# Designing a minibinder for a Zhongshania HPt domain-containing protein

The binder covers a largely helical surface of its target, an HPt domain-containing protein from Zhongshania. Methionine, leucine and glycine form a nonpolar patch there, bordered by charged side chains and a loop near the chain's end.

Target sequence: MSQNNKHTPESIDAQLAELQKGYISKLSEKLQAIMVLWNTYTANKNDADELHKLYRAVHSVAGTSAMLNITEVHQICAEIELILLQMLNPEADEISDHTKLHQLFSQLQILRSNHDFKAMPINLNEHLS

Starting binder, 63 residues: MSKEKIYKLLKNADIEDLVEELKGKSAEDVFKLLKEAARDAIKKGKSKRYEKAYKKLLELFDQ

Backbone model:
Amino acid sequence: MSQNNKHTPESIDAQLAELQKGYISKLSEKLQAIMVLWNTYTANKNDADELHKLYRAVHSVAGTSAMLNITEVHQICAEIELILLQMLNPEADEISDHTKLHQLFSQLQILRSNHDFKAMPINLNEHLS
Amino acid sequence: MSKEKIYKLLKNADIEDLVEELKGKSAEDVFKLLKEAARDAIKKGKSKRYEKAYKKLLELFDQ
Repeated sequence: MSQNNKHTPESIDAQLAELQKGYISKLSEKLQAIMVLWNTYTANKNDADELHKLYRAVHSVAGTSAMLNITEVHQICAEIELILLQMLNPEADEISDHTKLHQLFSQLQILRSNHDFKAMPINLNEHLS
Repeated sequence: MSKEKIYKLLKNADIEDLVEELKGKSAEDVFKLLKEAARDAIKKGKSKRYEKAYKKLLELFDQ
């Protein structure tokens, strides 16, 4: 493997990769906290404050994972976020969305249990030719 | 631009989790990292909900 000093410890690409790794290293705990909020919400279904807390937590992970190219976490959290946003709208009628939410949170739990946080590289240098 | 102002922009763009990952870095490094991450996210066509926020960040960084 050819290695030289083209990417100093402070190169943008190296720092972006470290930002990804740092977030990923905390992601299992963040997803666990989301699962706790989901369980709390289902135990207290009439509590709008718990729904809002759950939404905020999911929204933040969805946005950050999108920016950091953590694709599957982003995709699942974005789907959850859209349903939660609809539930926060008092005129929305979500007859089957709790079933879909349970499925999505189960998928998220599987990702967490497997530590399956695949991330695509951010803005890698082109070829070094 | 100060780190405090950048962190407020991230919070307004609903990516405040990223603030935790940036706290140990200089303002210059935070600015460079966010600029490149926002450019990449726009190029890769992420969700429309986040693209507007990323474009706003880039506009402020190009001042």

Binder I15, L18, A37 and Y54 initially cover target G63, T64, M67 and L68. Around them, binder D14, D17, E21 and R49 form salt bridges with target R56, K30, K26 and E81, respectively.

All structures and outcomes here are computed, so experiments could show something different. Each mutant is built from, and compared with, the best binder so far, called the incumbent.

## 1. D29E, L33F, A37H, K46R

What happens when D29E, L33F, A37H and K46R enlarge their side chains? Predicted affinity decreases sharply. Originally, L33 rests against target Q15 and L16, A37 against target M67, and K46 against target A66, while D29 is peripheral. The mutant cannot be placed reliably, perhaps because the new rings crowd the interface.

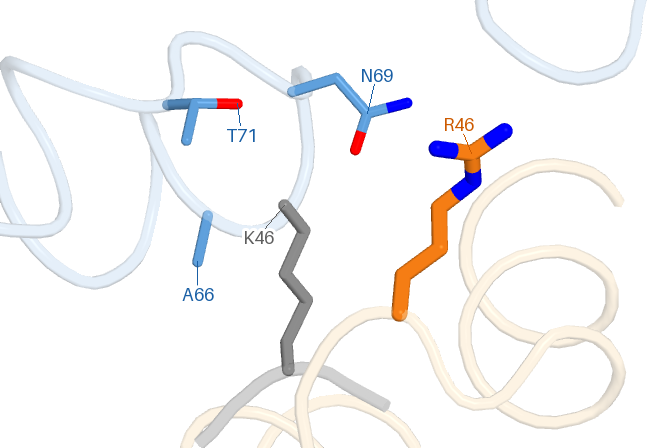
K46R overlaid on the incumbent's pose near target A66, N69 and T71, with the old side chain gray, the new orange and target residues blue. Only one of the repeated predictions is pictured each time, with dashes for its possible hydrogen bonds; the text follows the consensus of the predictions, so the two can differ.

## 2. K25T, K44E

How does the binder fare with K25T and K44E? It ranks far lower. K25 only grazes target Q15, but K44 touches target N69 and hydrogen-bonds to the target's P121 backbone. Glutamate cannot donate such a bond, which may explain why no dependable pose emerges.

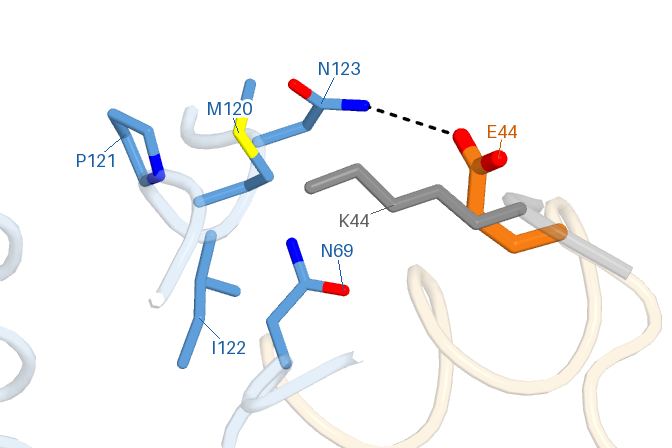
K44E beside target N69 and M120 through N123.

## 3. E21L, E36I, R49M, L57N

What follows from E21L, E36I, R49M and L57N? Computed binding goes down steeply, leaving the pose uncertain. The nonpolar replacements cannot reproduce the salt bridges to target K26 and E81 or the hydrogen bond to target N123. L57N, near target M67, might also disturb the binder's core.

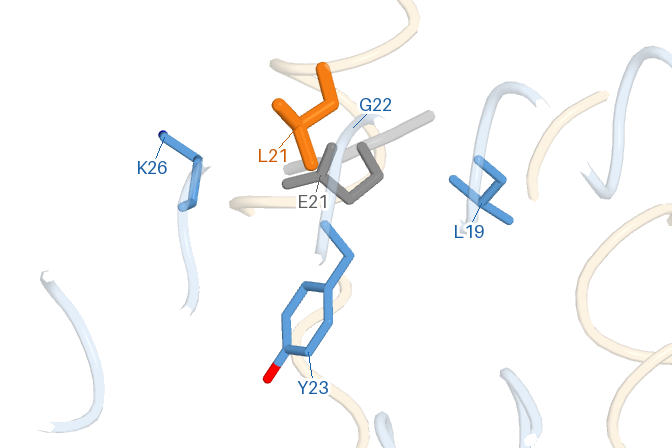
E21L beside target L19, G22, Y23 and K26.

## 4. I15L, A37S, D40S, K44Q

Where do I15L, A37S, D40S and K44Q leave the design? Predicted affinity is essentially unchanged, and the incumbent stays. Position 15 loses contact with target M67, while S37 adds a hydrogen bond to that residue's backbone. S40 and Q44 bond to target I122 and N69 instead of N123 and P121. Gains and losses plausibly cancel.

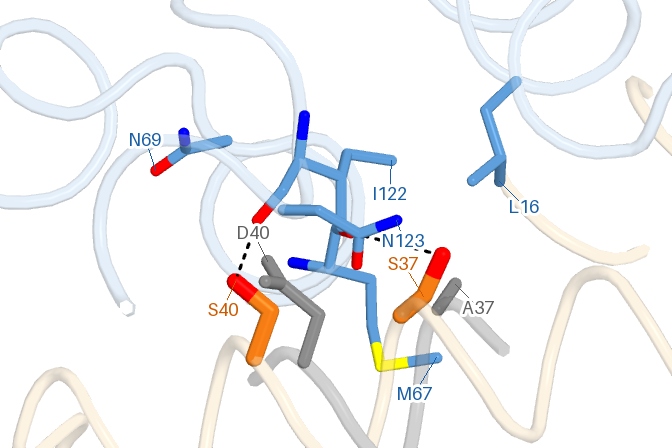
A37S and D40S near target M67, N69, I122 and N123.

## 5. D17Y, E20R, D40E, K44E

What comes of redistributing charge through D17Y, E20R, D40E and K44E? The mutant heavily underperforms in silico and has no trustworthy pose. Tyrosine cannot keep D17's salt bridge to target K30, and K44E again removes a hydrogen-bond donor, but neither is tested alone.

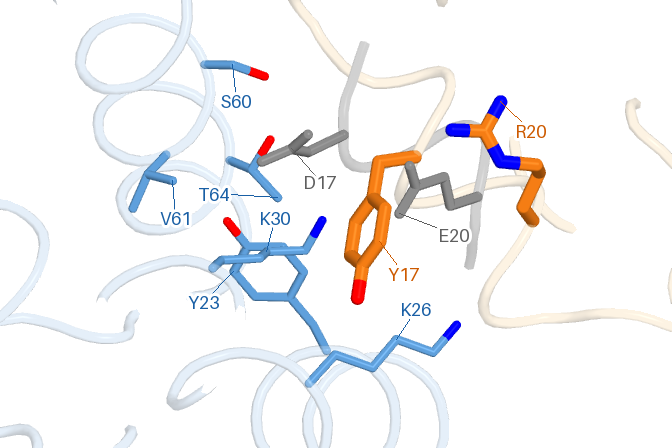
D17Y and E20R overlaid on the incumbent's pose near target Y23, K26, K30 and S60.

## 6. D17E, D40H

Do D17E and D40H help or hurt? Predicted affinity is much lower. D17 hydrogen-bonds to target Y23 and S60, and D40 to the target's N123 backbone. Larger side chains might upset either arrangement, though the mutant's placement is too uncertain to tell.

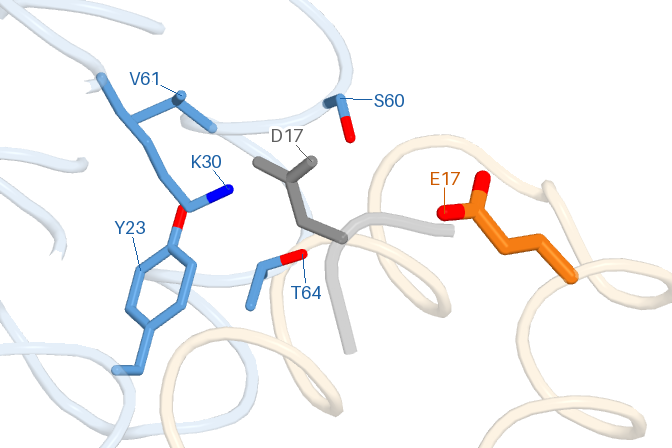
D17E overlaid on the incumbent's pose near target Y23, K30 and S60.

## 7. E36K, I42A

What do E36K and I42A do? Computed binding goes down, with no clear pose. E36 contacts target I12 and N123, whereas I42 has no lasting target partner. Either altered contacts or lost packing within the binder could be responsible.

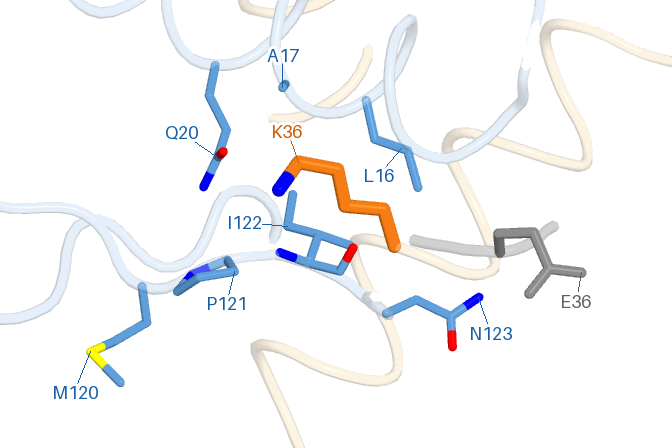
E36K overlaid on the incumbent's pose near target L16, I122 and N123.

## 8. D17R, K32I

How does a mutant carrying D17R and K32I compare? It ranks far lower and cannot be positioned with confidence. K32 originally lies against target I12. The likelier problem is D17R, which puts a positive charge where aspartate pairs with target K30.

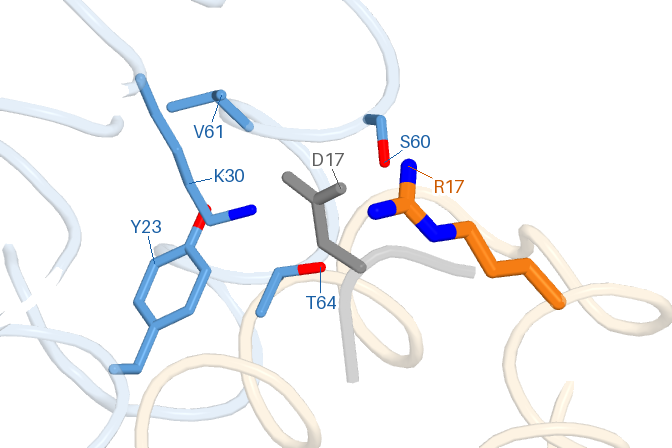
D17R overlaid on the incumbent's pose near target Y23, K30 and S60.

## 9. D17Q, D40Q

What if D17Q and D40Q replace acids with neutral amides? Predicted affinity decreases greatly, and the pose is unresolved. Glutamine can hydrogen-bond but is longer and cannot form a salt bridge with target K30. The site may prefer aspartate, although D40Q clouds that inference.

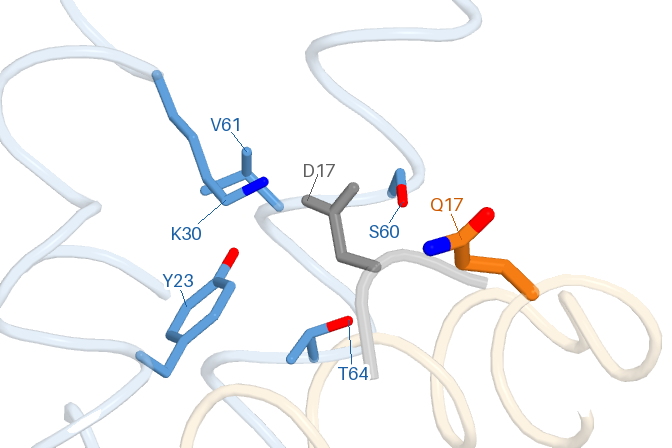
D17Q overlaid on the incumbent's pose near target Y23, K30 and S60.

## 10. D29Q, Y50H

What is the effect of D29Q with Y50H? Predicted affinity increases, making this mutant the incumbent. Position 29 still only brushes target Q15. H50 gives up tyrosine's hydrogen bond to target E81 but bonds to the target's H59 side chain and H59 and G63 backbones. The compact polar ring may fit this helix face better, though its contribution is not isolated.

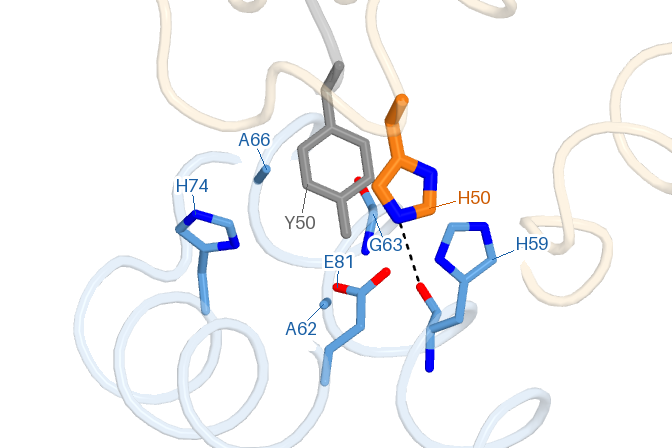
Y50H among target H59, G63, H74 and E81.

## 11. E36K, A37S, D40H, K43Q

How do E36K, A37S, D40H and K43Q perform together? Computed binding goes up, and all are carried forward. Position 36, previously against target L124, adds a salt bridge to target D13 and packing with target L16 and I122. S37 hydrogen-bonds to the target's M67 backbone, and Q43 to its N125 backbone. H40 keeps target I122 and adds N69 and N123.

A broader grip on the target's loop may explain the gain. E36K and D40H both appeared in lower-ranking mutants, so context seems to matter.

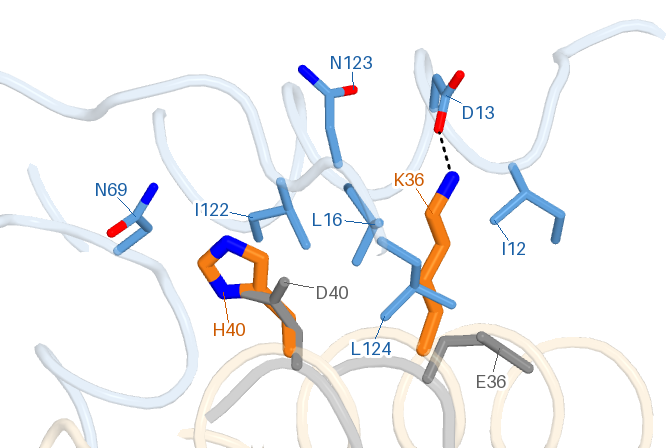
E36K and D40H near target D13, L16, N69 and I122 through L124.

## 12. E21S, A38L, A41V, H50K

Where does the combination of E21S, A38L, A41V and H50K land? It ranks far lower, without a credible pose. It removes the acid paired with target K26 and the ring bonded to target H59. Both alanines lie against target M67, where larger residues may not fit.

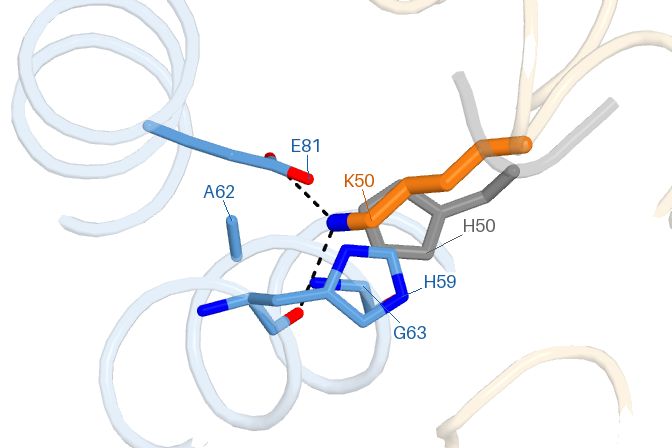
H50K beside target H59, A62, G63 and E81.

## 13. D17E

What does D17E do alone? Predicted affinity is far lower, and the binder's placement becomes doubtful. D17 sits against target Y23 and pairs with target K30. Since glutamate preserves the charge, its extra length is the probable cause.

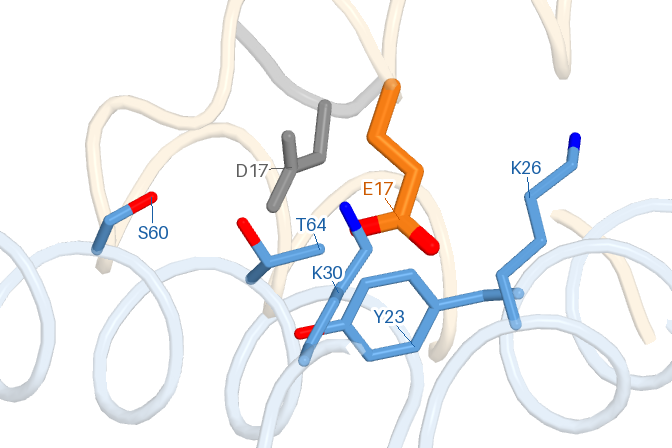
D17E overlaid on the incumbent's pose near target Y23, K26 and K30.

## 14. K25Q

How does the loop mutation K25Q fare? It underperforms in silico. In this incumbent, K25 forms a salt bridge with target E18, whereas glutamine merely skims target Q15 and L19. The charge pair therefore appears useful.

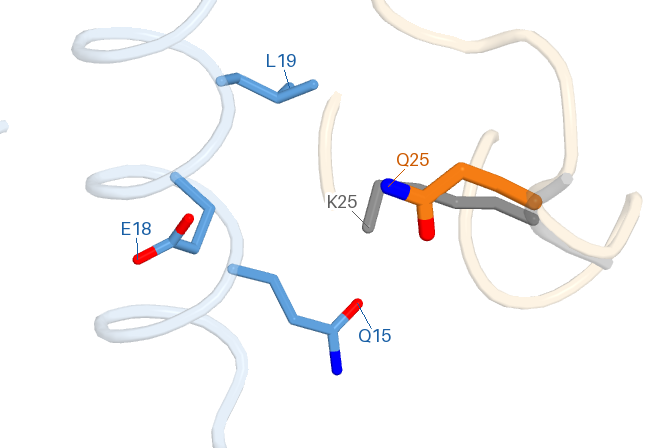
K25Q near target Q15, E18 and L19.

## 15. E20W, K32D, A41K, Q43W

What results from E20W, K32D, A41K and Q43W? Computed binding goes down sharply, with no reliable pose. E20 is marginal, but K32 touches target I12, A41 meets target M67, and Q43 bonds to the target's N125 backbone. Charge beside the methionine or bulk against the loop could be costly.

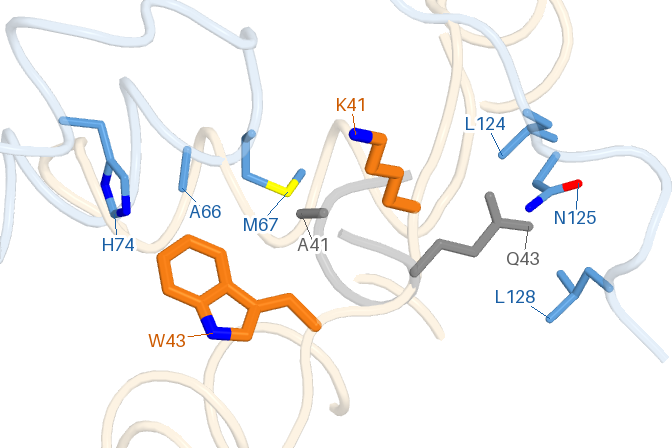
Q43W and A41K overlaid on the incumbent's pose near target M67, L124, N125 and L128.

## 16. I15L

What happens when I15L shifts a side-chain branch? Predicted affinity is higher, and the mutant becomes the incumbent. Both residues lie against target G63. Elsewhere, binder E21 gains packing with target K26, while contacts with target A62, M67 and H74 are lost. These shifts do not clearly explain the improvement.

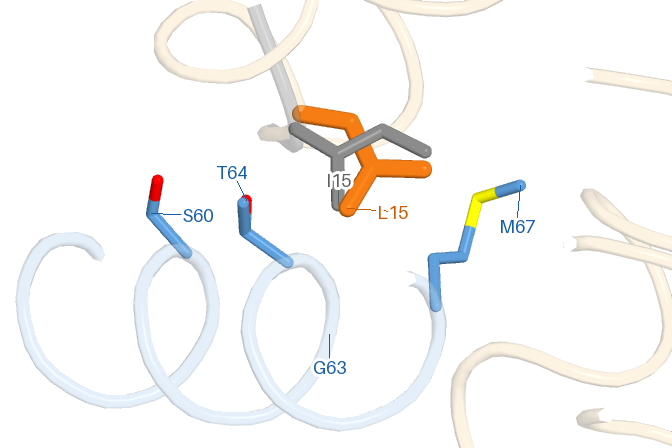
I15L beside target S60, G63, T64 and M67.

## 17. D17E

How does D17E behave with L15 in place? Predicted affinity decreases, so aspartate stays. This time the pose holds: glutamate touches target Y23, K30 and T64 and hydrogen-bonds to target S60, but lacks the K30 salt bridge. A new bridge from binder E20 to target K26 apparently does not compensate.

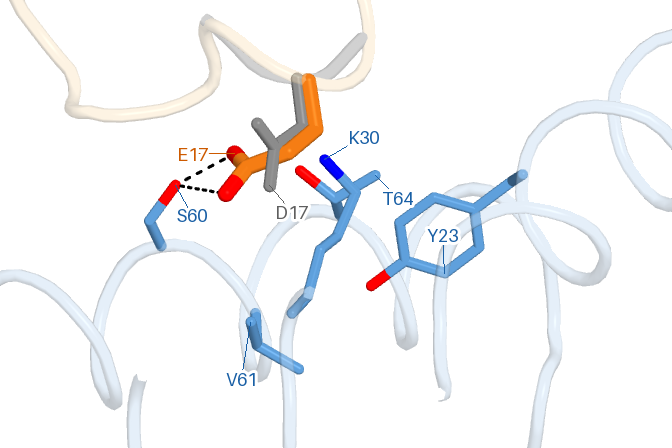
D17E among target Y23, K30, S60 and T64.

## 18. R39K, Q43K, K46L, H50Y

What do R39K, Q43K, K46L and H50Y produce? The mutant ranks lower and is set aside. K39 and K43 scarcely reach target L124, and the hydrogen bond to target N125 disappears. L46 loses lysine's bond to target N69, while Y50 bonds to target E81 instead of H59. The decline may be shared among these changes.

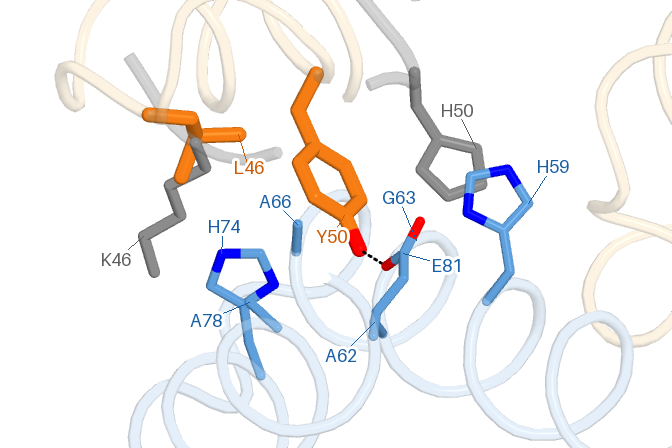
H50Y and K46L near target H59, A66, H74 and E81.

## What this target wants from a binder

The best design is mutant 16, carrying I15L, D29Q, E36K, A37S, D40H, K43Q and Y50H. Its predicted affinity is far higher than the starting binder's, and its interface is modelled with confidence.

Final sequence: MSKEKIYKLLKNADLEDLVEELKGKSAEQVFKLLKKSARHAIQKGKSKRHEKAYKKLLELFDQ

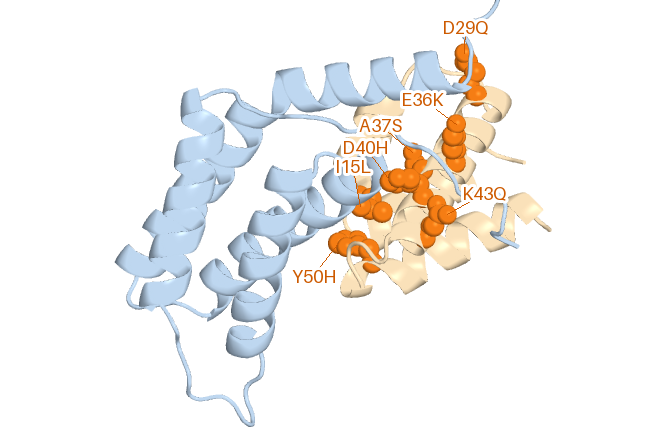
The final complex, with the target pale blue, the binder pale orange and side chains that differ from the start as orange spheres.

The predictions favor a nonpolar center, with binder L15 on target G63, L18 on target T64, M67 and L68, and L22 and L33 around target L19. Binder Y54, L57 and the small S37 also cover target M67.

Around this center, they favor matched charges: binder D14, D17 and E21 facing target R56, K30 and K26, and binder K25, K36 and R49 facing target E18, D13 and E81. They also favor polar side chains, with binder H50 at target H59, K46 at target N69, and H40 and Q43 along the target's I122 to N125 loop.

Single mutations support leucine at binder position 15, aspartate at 17 and lysine at 25; the other preferences rest on grouped mutations or modelled contacts. The predictions disfavor replacing D17, even with glutamate. More tentatively, they disfavor an acid at 44, losing the acid at 21, and enlarging 37, 38 or 41 against target M67.